Scientist: What does the surface that this antibody covers look like? The target is the ATP synthase epsilon chain from a Clostridiaceae bacterium, possibly just one domain of it.

Colleague: Mostly helix. The antibody lies along a helical face where leucines and isoleucines alternate with charged glutamates and lysines, and it also reaches a strand edge and nearby loops. Greasy patches there want nonpolar partners, while the charges and exposed backbone want polar ones. Every structure and every outcome here comes from a prediction model, not a measurement, so whether any of these designs really binds is unknown.

Scientist: These are the sequences. Numbering runs sequentially along each chain; H: and L: mark the antibody's heavy and light chains, and target residues carry no prefix.

Target: MKEIILNIITPEKKFFSGTITKLITEDKEGSLGILPGHMSMVKSLLPHICTFKTKEEKEMKAFISSGILKVDKGSIDILCDSAEWPEDIDVNRAKKAQERAEERIKTMPEGTDIKRAELALKRALIRTKIRNI

Starting antibody: VH: QVQLQQSGAELMKPGASVKISCKATGYTITDGNMAWVKQRPGHGLEWIGEINPENGKTNYNEKFKGKATFTADTSSNTAYMQLSSLTSEDSAVYYCARAGSILGTMFYWGQGTTLTVSS VL: DIQMTQTTSSLSASLGDRVTISCRASQDISYALNWYQQKPDGTVKLLIYYADNLFSGVPSRFSGSGSGTDYSLTISNLEQEDIATYFCQQTFSYPLTFGGGTKLEIK

Co-folded model of the target and the binder:
């Protein structure tokens, strides 16, 4: 099986860089599986659990926030607002963020950006789920 | 408090058109998507589609393309669904619902509008 | 299209019972599943979103569970007001689709 380079980059750091054989990610249309030789594309990503397999056959999972996926000629670049390994997620903080976001969606205070509130809610839900897998 | 108030029941003849309204109070309709759902007895719930009132962008279930047309009037905080070329198959209860554009969850529903199409 | 199946269309139970309603998706929907309650008067309300998150104001006797293709709604300590039809809905991909519904009756 051929190999492909994965880079996961946040504004603060290069979260991951390495050779992989498979990536599973998610856009607004659903789950995306990317193998070596996949055609070039650019996609907007929603918060999701990103799964990939290294060339050593190790399966890895990470929380990926909103971002951009670029697949081009032997490389995958994910440019995202934040990325976290499951063991680094603070579940209590995620639960509190969920409560705040749900309250905004429920009460709709004047000037509420509902799309931003829903993204915050989705981030919290995903963070909680990845810790329970 | 979010509420969605739909227009009243309609009795229509085949071939006619009808426009169902959904007035929002407690929020501004440009803050989220408005979804429309059909319920026939014995057929459960069908997602007809949704409109983003901020930019007018629509997403229709392919089954309802050509049948349903969504519009929104931001000045009256009201969304509309028009059903054209009515047949007996269009007899149903129709709901509007405030849906999230990210989660797709229908957080609040209107009370429903009964449409009866009879010859 | 993702098909959502609620194999039990009607369910009878007694007050105080624990009731479980099942929902199966034709493919993995990654927790993107909601539960709605439709009262006999037609009123529809959200109960559970994203598989197991109780919406604010919903009684704690309602709970959701599941993953992948298989999801469940559980009502503990059944009350008279729980007479309703329960629908699951997937939000993983368009078109959004609902289960056929499970009508709950008190015997």
């Amino acid at each position: 099986m051929k190999e492909i380079i994965l880079n996961i980059i946040t504004p603060e750091k290069k979260f991951f860089s390495g050779t992989i054989t498979k990536l599973i990610t998610e856009d607004k249309e659903g789950s995306l599986g990317i193998l070596p030789g996949h055609m070039s594309m650019v996609k907007s990503l929603l918060p999701h659990i990103c799964t990939f397999k290294t060339k050593e056959e190790k399966e890895m999972k990470a929380f990926i926030s909103s971002g951009i996926l670029k697949v081009d000629k032997g490389s995958i670049d994910i440019l995202c607002d934040s990325a976290e390994w499951p063991e680094d997620i603070d579940v209590n903080r995620a639960k509190k963020a969920q409560e705040r976001a749900e309250e905004r969606i429920k009460t709709m205070p004047e000037g509420t950006d509902i799309k931003r509130a829903e993204l915050a809610l989705k981030r919290a839900l995903i963070r909680t789920k990845i810790r329970n897998i | 408090q979010v509420q969605l108030q739909q227009s009243g029941a309609e009795l229509m003849k085949p071939g006619a058109s009808v426009k169902i309204s959904c007035k929002a109070t407690g929020y501004t309709i440009t803050d989220g998507n408005m979804a429309w759902v059909k319920q026939r007895p014995g057929h459960g719930l069908e997602w007809i589609g949704e409109i983003n009132p901020e930019n007018g962008k629509t997403n229709y279930n392919e089954k309802f393309k050509g049948k349903a047309t969504f519009t929104a009037d931001t000045s009256s905080n009201t969304a509309y669904m028009q059903l054209s070329s009515l047949t007996s198959e269009d007899s149903a209860v129709y709901y509007c619902a405030r849906a999230g554009s990210i989660l797709g969850t229908m957080f609040y529903w209107g009370q429903g509008t009964t449409l009866t199409v009879s010859s | 299209d993702i098909q959502m199946t609620q194999t039990t269309s009607s369910l009878s139970a007694s007050l105080g019972d624990r009731v479980t309603i099942s929902c199966r998706a034709s493919q993995d929907i990654s927790y993107a599943l909601n539960w709605y309650q439709q009262k006999p008067d037609g009123t529809v309300k959200l109960l559970i979103y994203y598989a197991d998150n109780l919406f604010s104001g919903v009684p704690s006797r309602f709970s959701g569970s599941g993953s992948g293709t298989d999801y469940s709604l559980t009502i503990s300590n059944l009350e008279q007001e729980d007479i309703a039809t329960y629908f699951c809905q997937q939000t993983f991909s368009y078109p959004l689709t609902f289960g056929g519904g499970t009508k709950l009756e008190i015997k």

Scientist: The start is the first incumbent. Take H:G100N, in CDR-H3. The glycine only brushes the target's E118. What does asparagine do?

Colleague: The variant ranks far lower, and the incumbent stays. The model cannot place N100 reliably. Perhaps the larger side chain is hard to fit where glycine, which has none, sat.

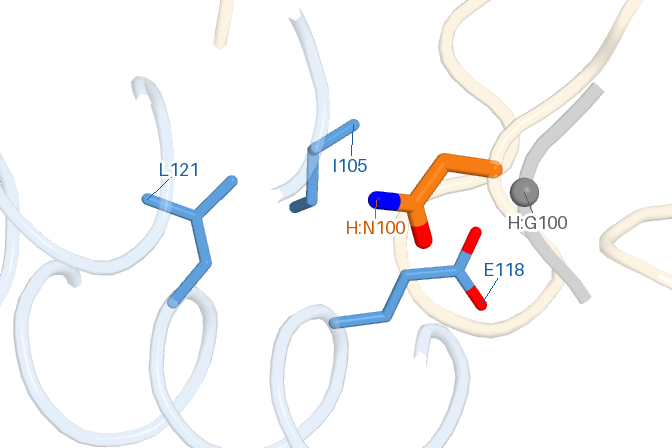
H:G100N close up, with the old side chain in gray, the new one in orange and the target's I105, E118 and L121 in blue. Here and below, any dashes link polar atoms that lie close in one sampled model; the text follows the consensus of the predictions, so the two can differ.

Scientist: Next is L:F92L, in CDR-L3. The phenylalanine rests against G30 and S31 on the target's strand edge.

Colleague: It comes out level with the incumbent, which is kept. L92 leans on E26 and G30 instead. Both side chains are nonpolar, which may be why the exchange matters little.

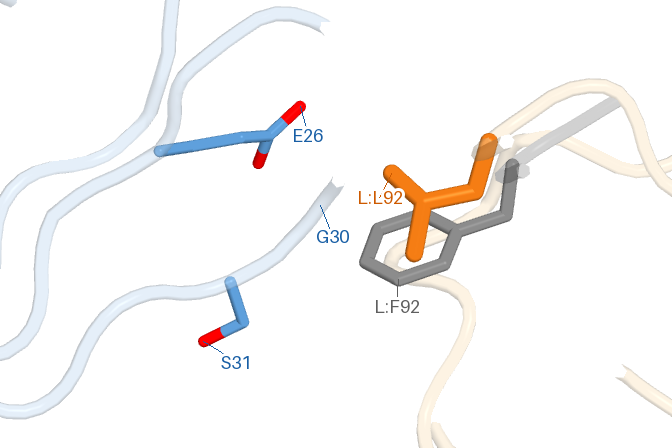
L:F92L beside the target's E26, G30 and S31.

Scientist: Now a pair: H:D31E in CDR-H1 and L:D52R in CDR-L2. H:D31 lies against M108 and I114, and L:D52 forms a salt bridge with K129.

Colleague: The pair underperforms in silico, so neither substitution is kept. Neither new side chain gets a dependable position. Arginine would bring positive charge towards K129 where aspartate had paired with it, a likely handicap, but the two changes are not separated.

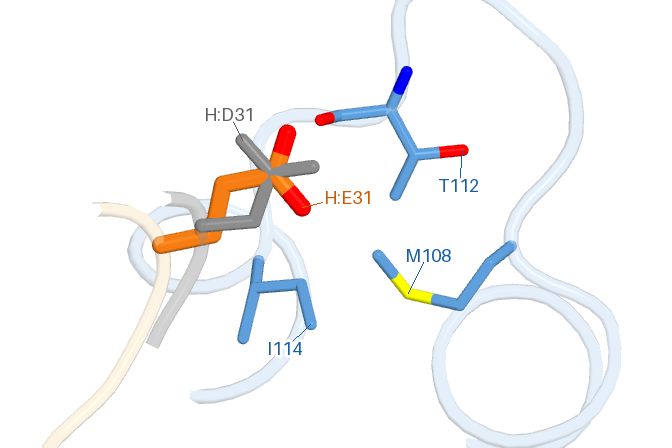
H:D31E with the target's M108, T112 and I114.

Scientist: What about H:D31M with H:S101F? D31 still touches M108 and I114, while S101, in CDR-H3, makes a backbone H-bond to E118.

Colleague: This variant outperforms the incumbent in silico and replaces it, with both substitutions carried forward. M31 covers M108, T112 and I114. F101 keeps the backbone H-bond to E118 and adds contact with I114 and K115. Nonpolar side chains probably suit M108 and I114 better than an acid or a serine, though the pair can only be credited jointly.

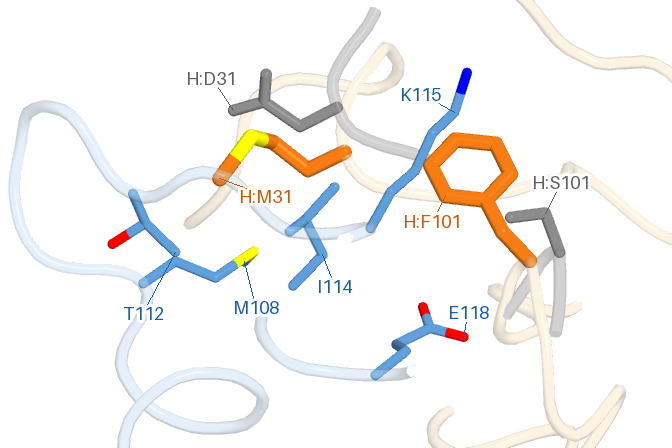
H:D31M and H:S101F around the target's M108, T112, I114, K115 and E118.

Scientist: On that background, try H:F107L in CDR-H3 and L:L54I in CDR-L2. F107 sits on I105, and L54 just grazes E102.

Colleague: The prediction puts it about even, and the incumbent stands. L107 only skims I105, and I54 grazes E102 as before. Each exchange swaps one nonpolar side chain for another, which may explain the small effect.

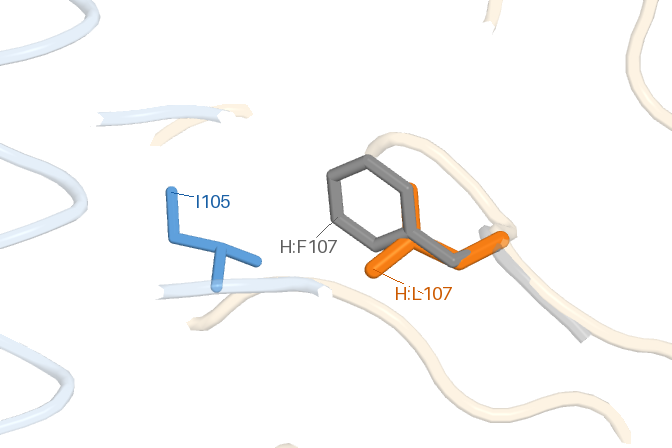
H:F107L next to the target's I105.

Scientist: H:G100N returns, now with L:N53V in CDR-L2. G100 still only brushes E118; N53 makes an H-bond to Q98.

Colleague: Together they are computed to be favorable, and both join the incumbent. N100 now settles against E118, a polar neighbor that plausibly suits it, while V53 lightly touches Q98, E102 and L125. Elsewhere, H:M31 loses T112, and H:R98 and H:F107 lose I105. The contacts don't show why N100 fares so differently here: M31, F101 and V53 are all new since it was tried alone.

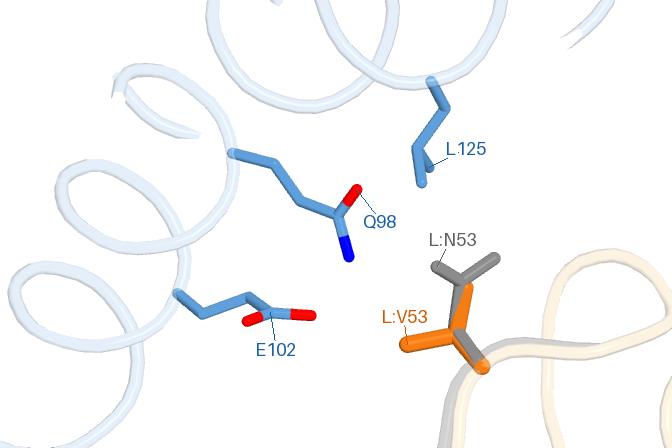
L:N53V near the target's Q98, E102 and L125.

Scientist: H:G104K is a single substitution in CDR-H3. The glycine has no lasting contact with the target.

Colleague: It comes out ahead in the prediction, and K104 is carried forward. Its side chain makes an H-bond to the backbone of K28. A polar contact where there was none is the likely gain, and here it belongs to one substitution alone.

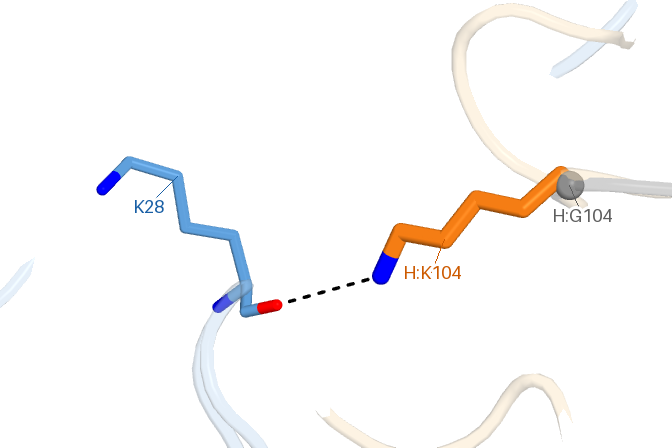
H:G104K and the target's K28.

Scientist: Two light-chain tyrosines next: L:Y31K in CDR-L1 and L:Y50S in CDR-L2. Y31 lies on K129, and Y50 on L125 and K129.

Colleague: That variant ranks far lower, so both tyrosines stay. K31 barely reaches K129 and N132. S50 still meets L125 and makes a backbone H-bond to K129. Small gains by H:Y27 on M108, H:F107 on I105 and L:Y49 on E102 don't rescue it. A lysine facing K129 sets like charges near each other, a probable cost, but the serine may share the blame.

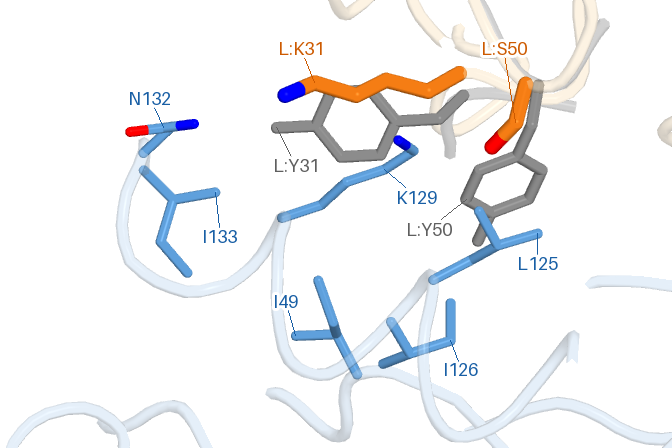
L:Y31K and L:Y50S among the target's I49, L125, I126, K129, N132 and I133.

Scientist: H:K104R comes with L:F92S. K104 holds the backbone of K28, and F92 now covers E26, G30 and S31.

Colleague: There is no real change in the prediction, and the incumbent remains. R104 keeps the H-bond to the K28 backbone, as its matching positive charge and polarity might suggest. S92 merely touches E29 and G30, so the larger contact made by F92 does not look decisive.

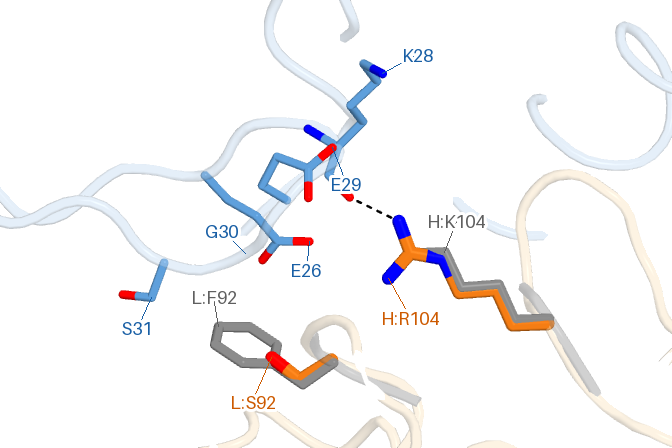
H:K104R and L:F92S with the target's E26, K28, E29, G30 and S31.

Scientist: And H:K104G with L:F92L? That removes the lysine's H-bond and replaces the same phenylalanine.

Colleague: Again the two are nearly tied, and the incumbent is unchanged. G104 loses its target contact, while L92 sits on E26 and S31. Nearby, L:S93 gains an H-bond to the backbone of S31, and L:Y94 pairs backbone to backbone with E29 and rests against it. Those polar contacts may offset the lost one, so the value of K104 looks less certain.

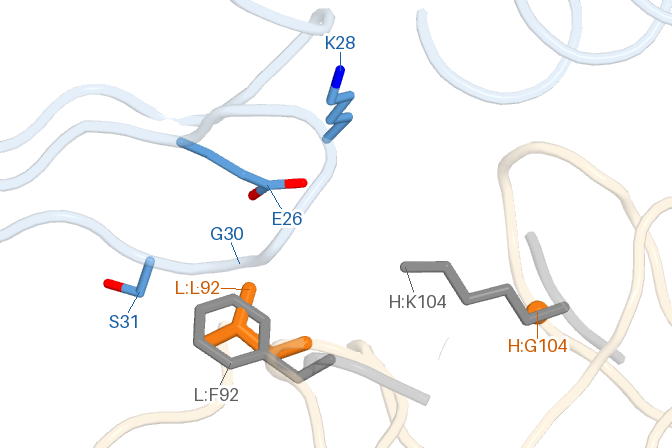
H:K104G and L:F92L near the target's E26, K28, G30 and S31.

Scientist: Two CDR-H3 substitutions: H:R98E and H:I102V. R98 now only skims M108. I102 touches E118 and L119 and makes a backbone H-bond to E118.

Colleague: The variant ranks lower, and both originals stay. E98 has no steady contact. V102 keeps everything I102 had and adds K122, while L:Y94 gains E29. The contacts don't explain the loss, nor which substitution causes it.

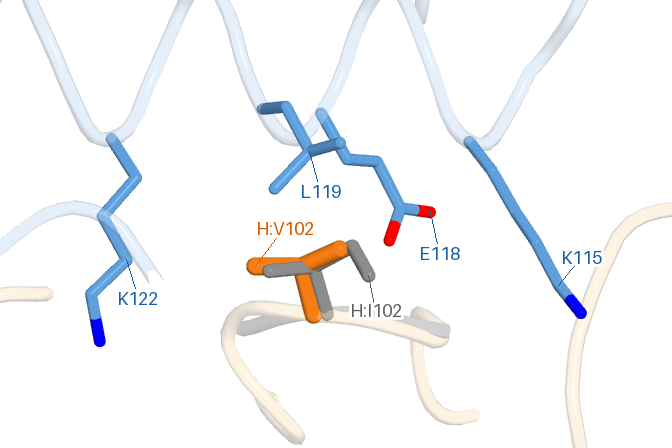
H:I102V with the target's K115, E118, L119 and K122.

Scientist: Then L:Y49T, a framework position beside CDR-L2, with L:F92V. Y49 makes an H-bond to E102; F92 still covers E26, G30 and S31.

Colleague: It is computed to be neither better nor worse, so the incumbent holds. T49 loses touch with the target, and V92 makes only light contact with E26, E29, G30 and S31. H:L103 trades its contact with L125 for a backbone H-bond to E118. L:S93 and L:Y94 again form H-bonds at S31 and E29, which could compensate for the one lost at E102.

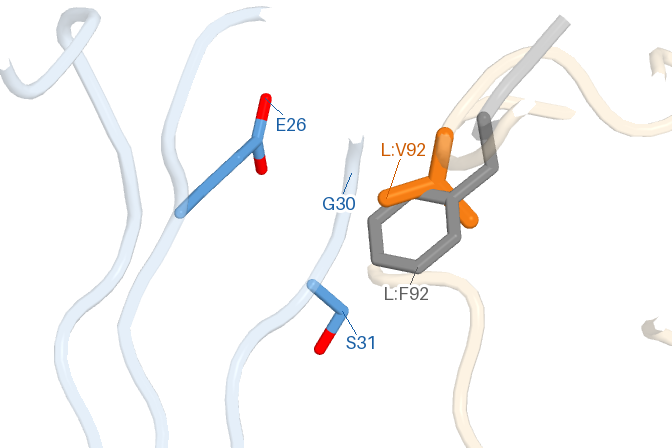
L:F92V by the target's E26, G30 and S31.

Scientist: What if H:N100G and L:V53N restore the starting residues? N100 sits against E118, and V53 lightly touches Q98, E102 and L125.

Colleague: The reversal underperforms in silico, so N100 and V53 stay. G100 drops back to brushing E118. N53 recovers its H-bond to Q98, and H:I102 gains K122, yet neither makes up the difference. Losing the asparagine's contact with E118 is a plausible cause, though both positions changed.

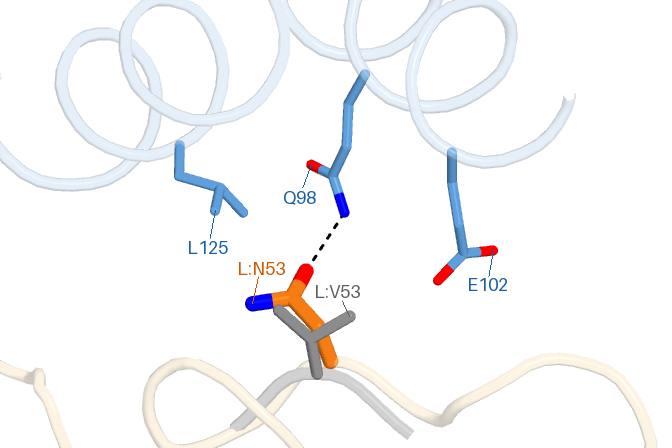
L:V53N with the target's Q98, E102 and L125.

Scientist: H:F101R and L:Y50D bring in two charges. F101 covers I114 and K115 and makes a backbone H-bond to E118; Y50 lies on L125 and K129.

Colleague: The pair is computed to be unfavorable, and the incumbent stays. R101 keeps only the backbone H-bond. D50 still meets L125 and gains both a salt bridge and a backbone H-bond with K129. H:Y27, H:R98 and H:I102 pick up M108, the I105 backbone and K122, while H:L103 loses K122. An arginine near K115 is a poor charge match, which may outweigh the new salt bridge.

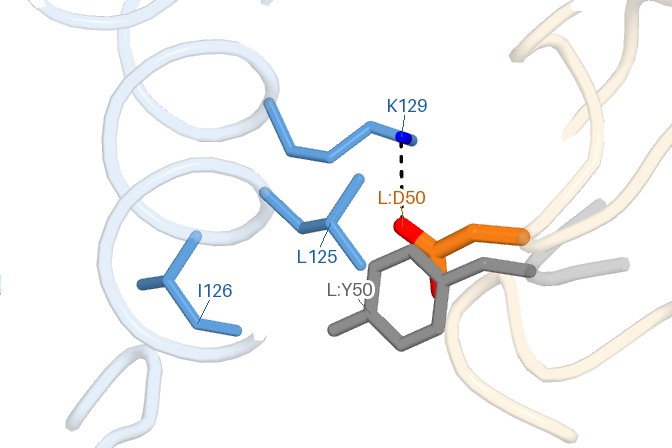
L:Y50D around the target's L125, I126 and K129.

Scientist: Now L:Y31F with L:F92L. Y31 touches K129, and F92 rests on E26, G30 and S31.

Colleague: This one ranks higher, and both substitutions are carried forward. F31 keeps K129 and adds I49 and I133; L92 sits on E26 and S31. L:S93 and L:Y94 again gain their H-bonds at S31 and E29. A ring without the polar hydroxyl probably suits the two isoleucines. F92L made little difference in its earlier variants, which points towards F31 without proving it.

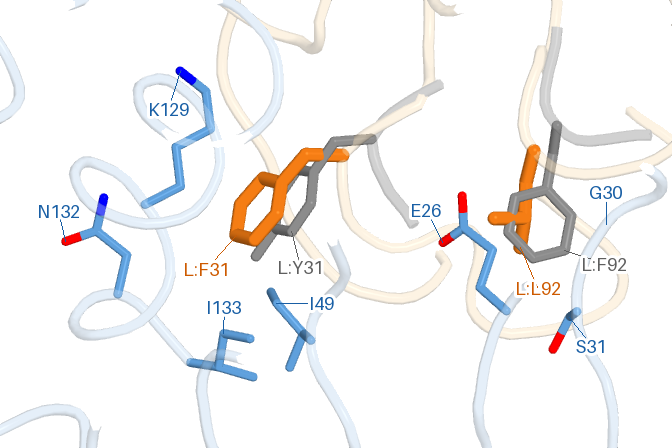
L:Y31F and L:F92L with the target's E26, G30, S31, I49, K129, N132 and I133.

Scientist: L:Y49F and L:Y50L follow. Y49 makes its H-bond to E102, and Y50 lies on L125 and K129.

Colleague: It comes out behind in the prediction, and both tyrosines remain. F49 loses the H-bond and just grazes L125, while L50 keeps both of its neighbors. H:L103 also loses L125. Since T49 lost the same H-bond at no clear cost, that alone may not be the reason; losing the aromatic ring at 50 is another candidate.

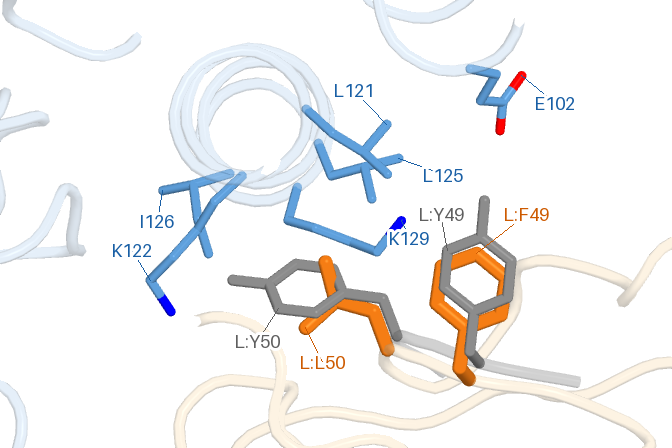
L:Y49F and L:Y50L near the target's E102, L121, K122, L125, I126 and K129.

Scientist: And L:S93I, on its own in CDR-L3? The serine's side chain makes an H-bond to the backbone of S31.

Colleague: The variant ranks lower, and S93 stays. I93 only skims E29, G30 and S31, and L:Y94 loses its contacts with E29. H:I102 gains K122, but that isn't enough. Isoleucine's side chain cannot form an H-bond, the likeliest reason.

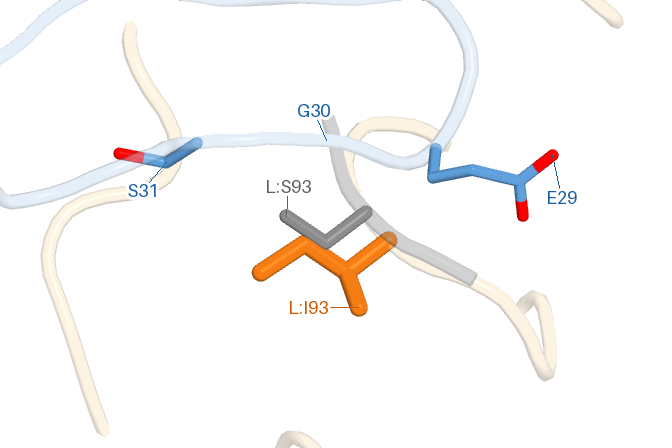
L:S93I at the target's E29, G30 and S31.

Scientist: Which design stands at the end?

Colleague: The one carrying H:D31M, H:N100, H:F101, H:K104, L:F31, L:V53 and L:L92. It is predicted to rank far above the start.

Final antibody: VH: QVQLQQSGAELMKPGASVKISCKATGYTITMGNMAWVKQRPGHGLEWIGEINPENGKTNYNEKFKGKATFTADTSSNTAYMQLSSLTSEDSAVYYCARANFILKTMFYWGQGTTLTVSS VL: DIQMTQTTSSLSASLGDRVTISCRASQDISFALNWYQQKPDGTVKLLIYYADVLFSGVPSRFSGSGSGTDYSLTISNLEQEDIATYFCQQTLSYPLTFGGGTKLEIK

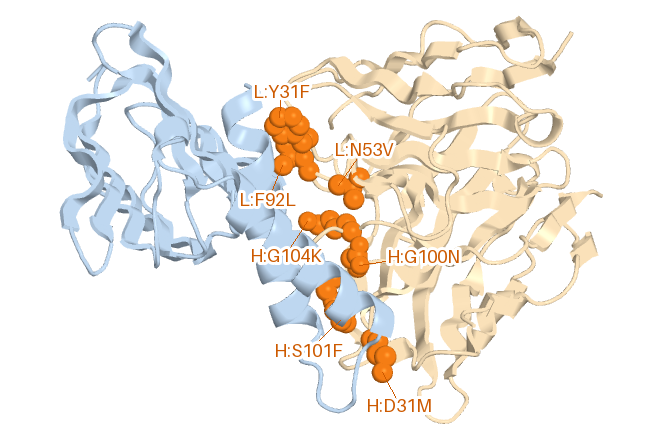
The whole final complex, with the target in pale blue, the antibody in pale orange and the side chains that differ from the start as orange spheres.

Scientist: So what does this target want from a binder?

Colleague: On the heavy chain, the predictions favor nonpolar side chains at 31 and 101, over M108 and I114, with I102 and L103 lying along the helix from E118 to L125. N100 is favored only in the later background, beside E118. K104 helped alone, but arginine or glycine there, each paired with a change at L:92, came out level.

On the light chain, they favor an aromatic at 31 near I49 and I133, and tyrosine at 50: serine, aspartate and leucine there all sat in losing pairs. An acid at 52 suits K129. Serine at 93 has the clearest case, since it was tested alone. Position 92 is forgiving, and Y49's H-bond looks useful but not essential.

Scientist: And what should be avoided?

Colleague: Extra positive charge facing K115 or K129, and a side chain at L:93 that cannot form an H-bond with the strand edge. The charge warning rests on paired substitutions, so it is a leaning of the predictions, not a rule.